# Reading a nanobody interface on an Rrf2-family regulator

The target is an Rrf2-family transcriptional regulator from an unclassified Shimia species, and the sequence shown may be only one domain of it. Proteins of this family are bacterial regulators that bind DNA.

Target sequence: MRITKRTNIAMCVLMYCAANPNRLVTKHEIAAECNASENHLAQVIHKLALLGFLETQRGRSGGVRLAHKQEDICIGEIFRAIEGPFPVEECCAGTEIGCDHAATERLQDILREAAEAFYTRLDQVTLAALMDATDISAISPS

The site combines helices and loops. Glu71, Asp72, Glu77, Glu116 and Asp123 make much of it acidic, while Lys47 and Arg80 add positive charge. Leu50, Leu51 and Phe53 offer a greasy patch, with Ala81, Gly84 and Pro85 at another edge.

The binder is a nanobody, a single antibody domain that reaches its target mainly through three loops, CDR1 to CDR3. Residues are numbered sequentially along each chain.

Starting nanobody, the first baseline: DVQLQASGGGSVQAGGSLRLSCVASQNISDFYGMGWYRQVPGSQRERVALILGENLIYAGSVEGRFTISRDNAKNSIYLQMNNLKPEDSAVYYCRAINEELYWGQGTQVTVSS

Here is the predicted structure of the unmutated complex.
Amino acid sequence: MRITKRTNIAMCVLMYCAANPNRLVTKHEIAAECNASENHLAQVIHKLALLGFLETQRGRSGGVRLAHKQEDICIGEIFRAIEGPFPVEECCAGTEIGCDHAATERLQDILREAAEAFYTRLDQVTLAALMDATDISAISPS
Amino acid sequence: DVQLQASGGGSVQAGGSLRLSCVASQNISDFYGMGWYRQVPGSQRERVALILGENLIYAGSVEGRFTISRDNAKNSIYLQMNNLKPEDSAVYYCRAINEELYWGQGTQVTVSS
């Protein structure tokens, strides 16, 4: 599974907002911090707002903030919403000639299970846990 | 146009149970996630329980007491709430997400001591 640039930008936006919980942040400062063009950033912010992860406020004093407490935002929810369903049915799509139908279905089931395991691991991590330095020490070898 | 119809709220004494239902106007397999949030006046909505794919996610304060489930044939999700406490009193909202975010109308849950 490959993480898209869109998802990387989305995570950067969310982490930046989480680091600044007591104010609205501007697209300009996020663009500088995330090393992303303002156009790509605006598209990602718009998507995150439509999905209910961000609140936006228009005008000169406007900006962006998290729509929920960072403890209530699961990383797996973000990845599922941005990446969408894993395109399991596209496996063997260009190789239909010679593919065993039963074997293709078994492969698709296995890939679906693998994708769900990936998301299940991400579901166990909140945005707050990413921002907490003590979680890094929990994964370090002793 | 997606419609979410939440029901099952009411008043109970502490230690009691309620079952919330949320019926969608379309096939719930079309959503990336569905679940329940709750809100007390003056606060943000907080997550109670989510179904994400095959994974069930609970807030720590309700884990072991609440159970989220779904019935694809009825286009519904449910929240079984057991051992209710006064701090569970809130307006409960059904939420669904795909390309867009959808909220149901709230249903009031009131737990008296």

Nobody has measured binding here; the structures and the effects described are all output from a structure prediction model. Each variant is compared with the baseline of its moment, and replaces it only when the text says so.

## G53N

Q: Binder Gly53 sits in CDR2. What happens when it becomes Asn?

A: The predicted effect is strongly negative, and the baseline stays. Gly53 only comes near the target's Arg80 and Glu116, without a firm contact. With Asn53 the model finds no placement it trusts, so no new contacts can be read. Perhaps there is little room here for any side chain.

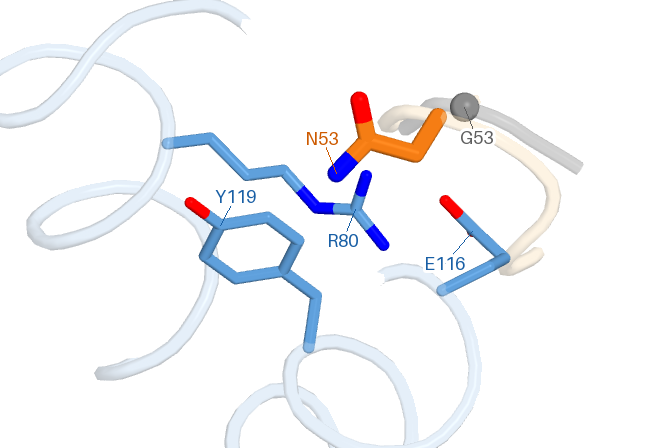
Close-up of G53N laid onto the earlier design's pose, with the old side chain gray, the new one orange and target residues Arg80, Glu116 and Tyr119 blue. Here and below, any dashes link polar atoms that lie close in one sampled model; the discussion ignores those that don't recur across predictions.

## Y32N/E54D/N55I/L101I

Q: Four substitutions span all three loops: Y32N in CDR1, E54D and N55I in CDR2, L101I in CDR3. How does the variant compare?

A: Strongly negative is the predicted effect, so the baseline is unchanged. Before, Tyr32 packs against the target's Ala81, Gly84 and Pro85, the backbone of Glu54 hydrogen-bonds to Glu116, Asn55 hydrogen-bonds to Asp123, and Leu101 rests on Leu51. The variant has no reliable pose. Ile55 cannot offer the side-chain hydrogen bond of Asn55, which may contribute, but the four changes cannot be separated.

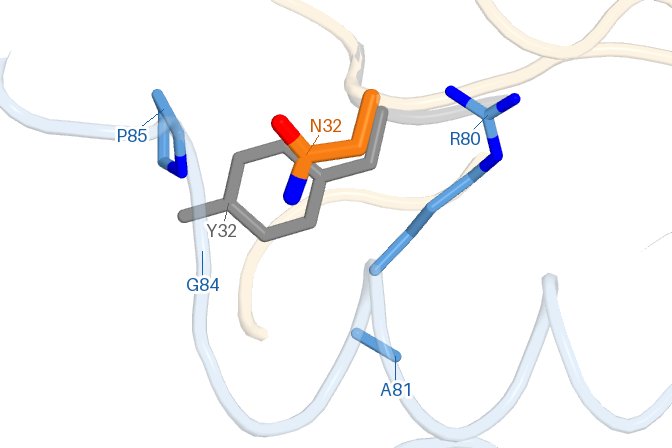
Close-up of Y32N laid onto the earlier design's pose, with target residues Arg80, Ala81, Gly84 and Pro85.

## L52Y/R95Y/I97D/E99D

Q: One CDR2 substitution, L52Y, joins three in CDR3: R95Y, I97D and E99D. Does the interface tolerate them?

A: It does not: the predicted effect is strongly negative and the baseline holds. Leu52 had packed on the target's Glu77 and Asp123, Arg95 had formed a salt bridge with Glu77, and Ile97 had covered Leu51 and Phe53; Glu99 was only loosely near Lys47 and Leu51. No dependable pose remains. Losing the positive charge opposite Glu77 is a likely cost, though its share is unknown.

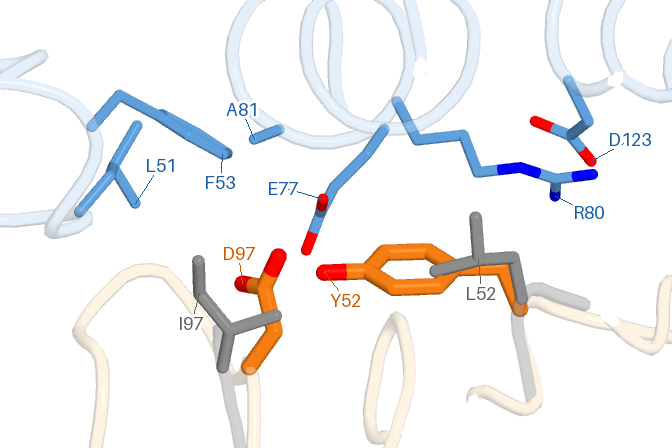
Close-up of L52Y and I97D laid onto the earlier design's pose, with target residues Leu51, Phe53, Glu77, Arg80, Ala81 and Asp123.

## I97E

Q: Here CDR3 residue Ile97 alone becomes Glu. What follows?

A: A strongly negative predicted effect; the baseline does not move. Ile97 packs on the target's Leu51 and Phe53, both hydrophobic. Glu97 leaves the model without a trusted pose. Since this is a single substitution, the loss belongs to it, and the likely reason is that a charged side chain suits a greasy patch poorly.

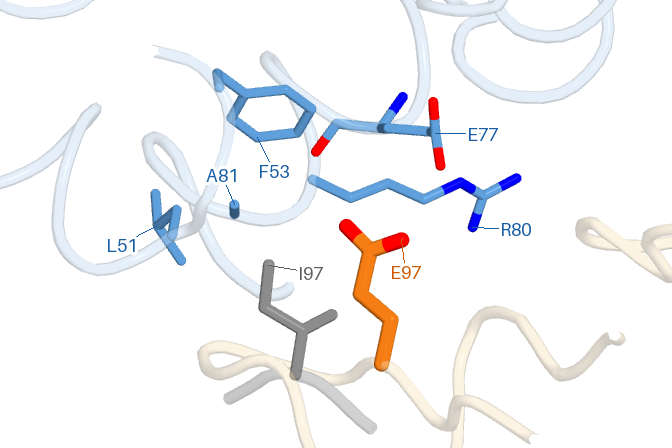
Close-up of I97E, with target residues Leu51, Phe53, Glu77, Arg80 and Ala81.

## L52I/G53A/I97L/L101G

Q: These substitutions mostly trade one small or greasy residue for another: L52I and G53A in CDR2, I97L and L101G in CDR3. Is the variant equivalent?

A: Far from it, as the predicted effect is strongly negative and the baseline remains. Leu52 on Glu77 and Asp123, Ile97 on Leu51 and Phe53, and Leu101 on Leu51 were all packing contacts with the target, and none can be confirmed in the variant. L101G removes a hydrophobic side chain outright, a plausible but unisolated cause.

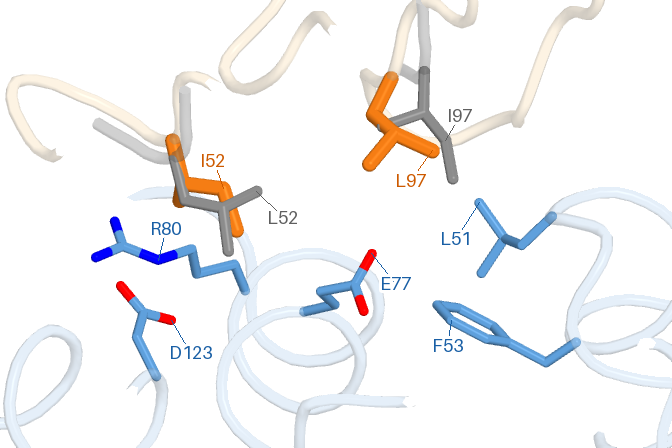
Close-up of L52I and I97L, with target residues Leu51, Phe53, Glu77, Arg80 and Asp123.

## Y32D

Q: What does CDR1 lose or gain when Tyr32 alone becomes Asp?

A: The predicted effect is strongly negative, leaving the baseline in place. Tyr32 packs on the target's Ala81, Gly84 and Pro85; with Asp32 no confident arrangement is found. A small, charged side chain probably cannot replace a broad aromatic one over this largely nonpolar edge.

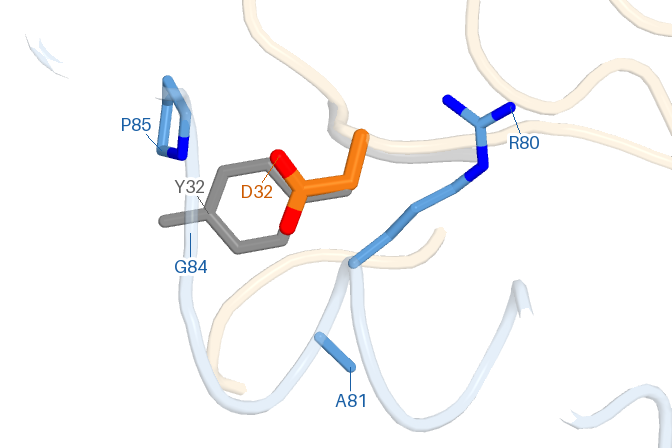
Close-up of Y32D laid onto the earlier design's pose, with target residues Arg80, Ala81, Gly84 and Pro85.

## L101V

Q: CDR3 residue Leu101 becomes Val, a slightly smaller hydrophobic residue. Does it matter?

A: Yes, the predicted effect is strongly positive, and Val101 joins the baseline. Leu101 packed only on the target's Leu51. Val101 packs on Leu51 and Gly52, and its backbone hydrogen-bonds with the backbone of the target's Leu50. Nearby, binder Glu100 gains contact with that Leu50 and Trp103 with His68, while Ile97 loses its firm packing on Leu51 and Phe53. The smaller side chain may simply fit this spot better.

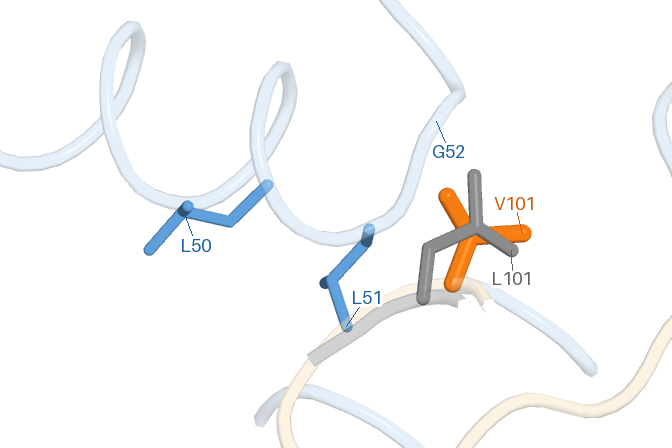
Close-up of L101V, with target residues Leu50, Leu51 and Gly52.

## L50F/N55K/I57W/R95N

Q: Three CDR2 substitutions, L50F, N55K and I57W, come with R95N in CDR3. What is the result?

A: Strongly negative, by prediction, and the baseline keeps its residues. In it, binder Leu50 and Asn55 touch the target only loosely, Ile57 packs on Asp123, and Arg95 holds its salt bridge with Glu77. The variant yields no trustworthy pose. Asn95 has no charge to pair with Glu77, which may hurt, yet the two bulky aromatics could matter as much.

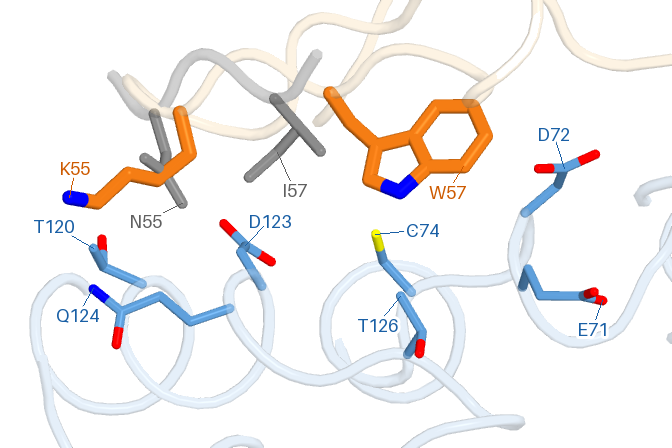
Close-up of I57W and N55K, with target residues Glu71, Asp72, Cys74, Thr120, Asp123, Gln124 and Thr126.

## N55T/I97L

Q: N55T in CDR2 and I97L in CDR3 are made together. How do they fare?

A: The predicted effect is plainly positive, so Thr55 and Leu97 enter the baseline. Asn55 and Ile97 had only loose contacts. Now Thr55 hydrogen-bonds to the target's Asp123 and packs on it, and Leu97 packs on Leu51, Phe53 and Glu77. Binder Ile57 also gains contact with Cys74. Both new residues suit their neighbors, one polar beside an acid and one greasy on a greasy patch, but the pair shares the credit.

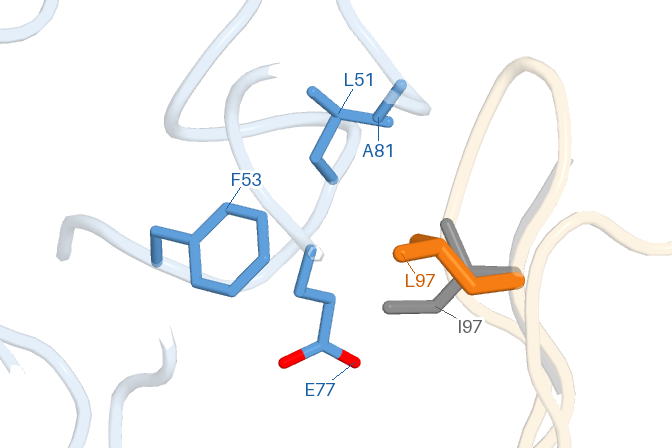
Close-up of I97L, with target residues Leu51, Phe53, Glu77 and Ala81.

## G33S

Q: Gly33 in CDR1 has no steady contact with the target. Does Ser do better?

A: The predicted effect is neutral, and the baseline keeps Gly33. Ser33 hydrogen-bonds to the target's Glu77 and packs on it, as a small polar residue beside an acid can. The contacts do not explain why this brings no overall gain.

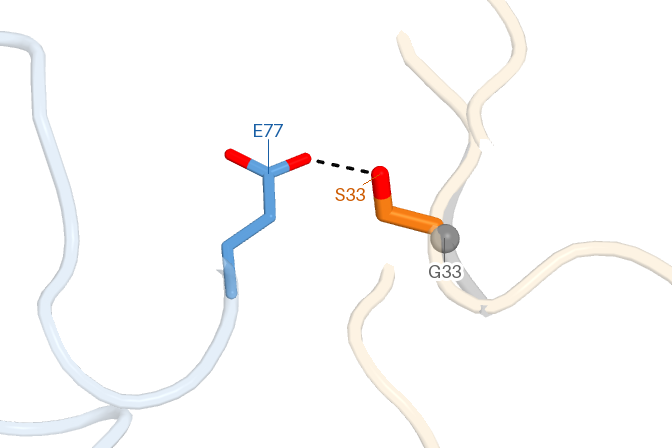
Close-up of G33S, with target residue Glu77.

## Y32V/V101W

Q: One substitution shrinks a CDR1 residue, Y32V, and the other enlarges a CDR3 residue, V101W. Do they balance?

A: No; the predicted effect is strongly negative and the baseline stands. Val32 still packs on the target's Arg80 and Ala81 but loses Gly84 and Pro85. Trp101 keeps every contact of Val101, including the backbone bond to Leu50, and adds His68. Elsewhere, binder Ile57 lets go of Cys74 and Leu97 of Phe53. Val32 is probably too small to cover what Tyr32 did, though Trp101 may share the blame.

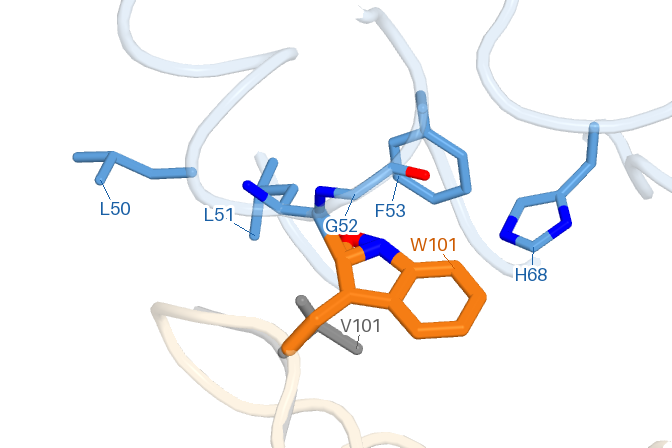
Close-up of V101W, with target residues Leu50, Leu51, Gly52, Phe53 and His68.

## G53A/V101I

Q: Each substitution, G53A in CDR2 and V101I in CDR3, adds very little bulk. Is that harmless?

A: The predicted effect is strongly negative, and nothing is carried forward. Gly53 is merely close to the target's Arg80 and Glu116, whereas Val101 bonds to Leu50 through its backbone and packs on Leu51 and Gly52. The variant has no confident pose, so the contacts cannot say which change does the damage. Extra bulk at either place is a possible cause.

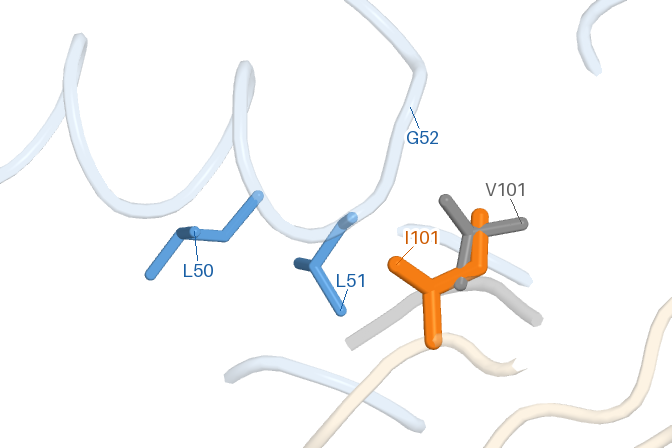
Close-up of V101I, with target residues Leu50, Leu51 and Gly52.

## L52F

Q: CDR2 residue Leu52 alone becomes Phe. Is a larger greasy residue welcome?

A: Here too the predicted effect is strongly negative, and the baseline retains Leu52. That residue packs on the target's Glu77, Arg80 and Asp123, and its backbone hydrogen-bonds to Arg80. Phe52 gains Cys74 but loses both kinds of contact with Arg80, and binder Leu97 loses Phe53. The ring's size probably disturbs an arrangement that Leu fits.

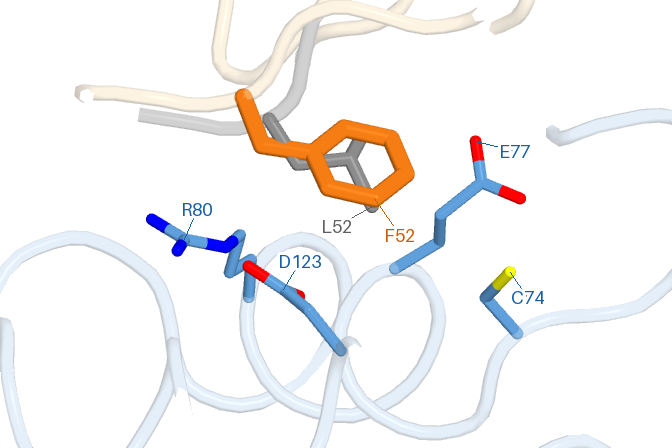
Close-up of L52F, with target residues Cys74, Glu77, Arg80 and Asp123.

## G33S/I57N/N98L/E99D

Q: G33S returns, now with I57N in CDR2 and N98L and E99D in CDR3. What does the combination do?

A: Its predicted effect is plainly positive, and all four residues join the baseline. Ser33 again hydrogen-bonds to the target's Glu77. Asn57 gives up packing on Cys74 and Asp123 for a side-chain hydrogen bond to the backbone of Asp123. Leu98 has only slight contact, and Asp99 keeps the backbone bond to Lys47 but not the salt bridge of Glu99. Binder Arg47 also loses a backbone bond to Asp72. The new polar contacts may outweigh these losses, but no single substitution can claim the gain.

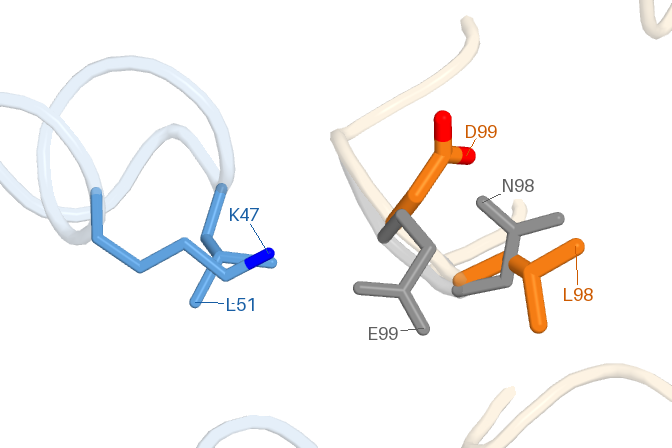
Close-up of E99D and N98L, with target residues Lys47 and Leu51.

## S33T/G53Y/L97R/L98F

Q: S33T, G53Y, L97R and L98F mostly bring larger side chains. Do they improve the fit?

A: The predicted effect is strongly negative; the baseline stays. There are real gains: Tyr53 packs on the target's Glu116, and Arg97 forms a salt bridge with Glu77 and hydrogen-bonds to the backbone of Leu51. Phe98 still has only loose contact. But Thr33 loses Glu77, and Tyr32 loses Arg80, Ala81 and Gly84. New contacts may not repay the disruption of old ones.

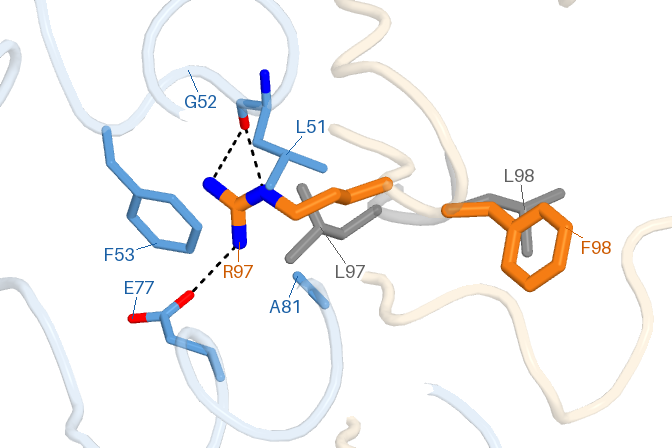
Close-up of L97R and L98F, with target residues Leu51, Gly52, Phe53, Glu77 and Ala81.

## Y32F/G53N/L97F/L98F

Q: Three substitutions install Phe, Y32F, L97F and L98F, and G53N accompanies them. What changes?

A: A strongly negative predicted effect results, and the baseline is kept. Phe32 loses the target's Gly84 and Pro85. Asn53 gains a hydrogen bond to Glu116, and Phe97 adds Ala81 to the contacts of Leu97, while Phe98 stays loosely placed. Meanwhile Leu52 loses Arg80, the backbone of Glu54 loses Glu116, and Thr55 loses its bond to Asp123. The added bulk may upset CDR2, though which substitution is responsible is unclear.

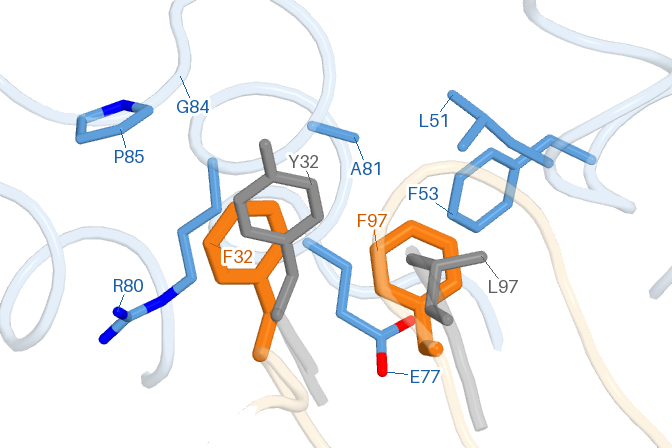
Close-up of L97F and Y32F, with target residues Leu51, Phe53, Glu77, Arg80, Ala81, Gly84 and Pro85.

## Y32D/R95Q/E100D/V101A

Q: Y32D in CDR1 is combined with R95Q, E100D and V101A in CDR3. Does the baseline yield?

A: It does not, since the predicted effect is strongly negative. At stake are Tyr32's packing on the target's Arg80, Ala81, Gly84 and Pro85, Arg95's salt bridge with Glu77, Glu100's contact with Leu50, and Val101's contacts with Leu50, Leu51 and Gly52. No reliable pose survives. Y32D is also strongly negative alone on an earlier baseline, so it may weigh heavily here, but the other shares are unknown.

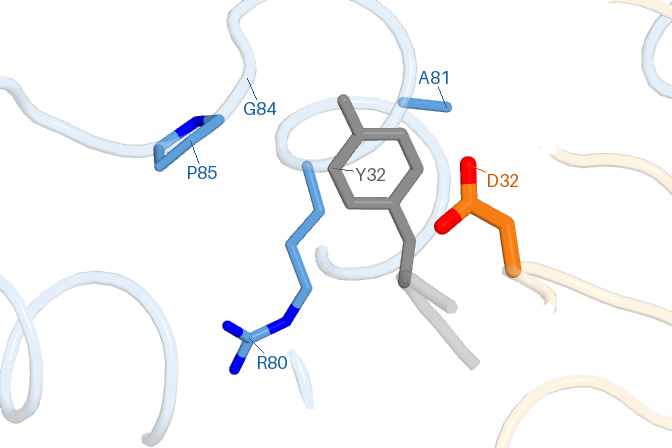
Close-up of Y32D, with target residues Arg80, Ala81, Gly84 and Pro85.

## The final design

The best design is the baseline that carries G33S, N55T, I57N, I97L, N98L, E99D and L101V. Against the starting nanobody, its predicted effect is strongly positive, and its modelled interface is confident.

Final nanobody: DVQLQASGGGSVQAGGSLRLSCVASQNISDFYSMGWYRQVPGSQRERVALILGETLNYAGSVEGRFTISRDNAKNSIYLQMNNLKPEDSAVYYCRALLDEVYWGQGTQVTVSS

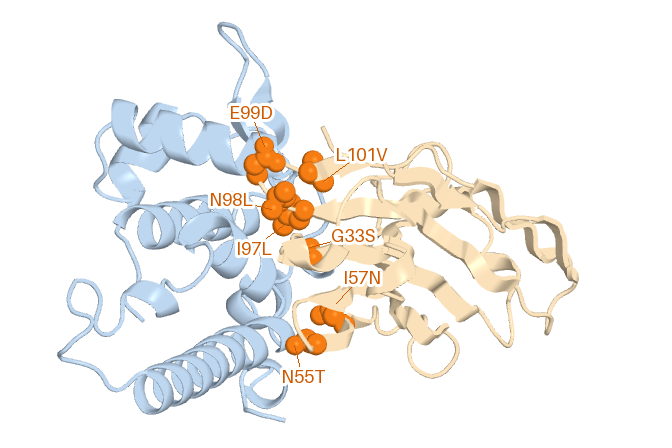
The whole final complex, with the target pale blue, the binder pale orange, and the side chains that differ from the start shown as orange spheres.

## What this target wants from a binder

The predictions favor a broad aromatic at binder position 32, where Tyr covers the target's Arg80, Ala81, Gly84 and Pro85. Asp fails there alone; Asn, Val and Phe fail only in company.

Position 97 wants a medium-sized hydrophobic residue for Leu51 and Phe53. Glu fails alone, and Asp, Arg and Phe fail within combinations. Leu appears in both a failed and a successful combination, so its own value is unsettled. At 101, Val is clearly favored over Leu, with its backbone paired to the target's Leu50; Ile, Gly, Trp and Ala are tested only alongside other changes.

In CDR2, Leu suits position 52, and Phe does not. Gly53 is best left alone: Asn fails by itself, and Ala, Tyr and Asn fail in combinations, even where new contacts form. Small polar residues at 55 and 57 can serve Asp123, though both arrived with partners. Ser33 reaches Glu77 but is neutral alone.

Arg95 is worth keeping for its charge opposite Glu77, although it is never tested in isolation. Avoid acids on the greasy patches, avoid bulk in CDR2, and do not assume that an added contact means a better predicted binder.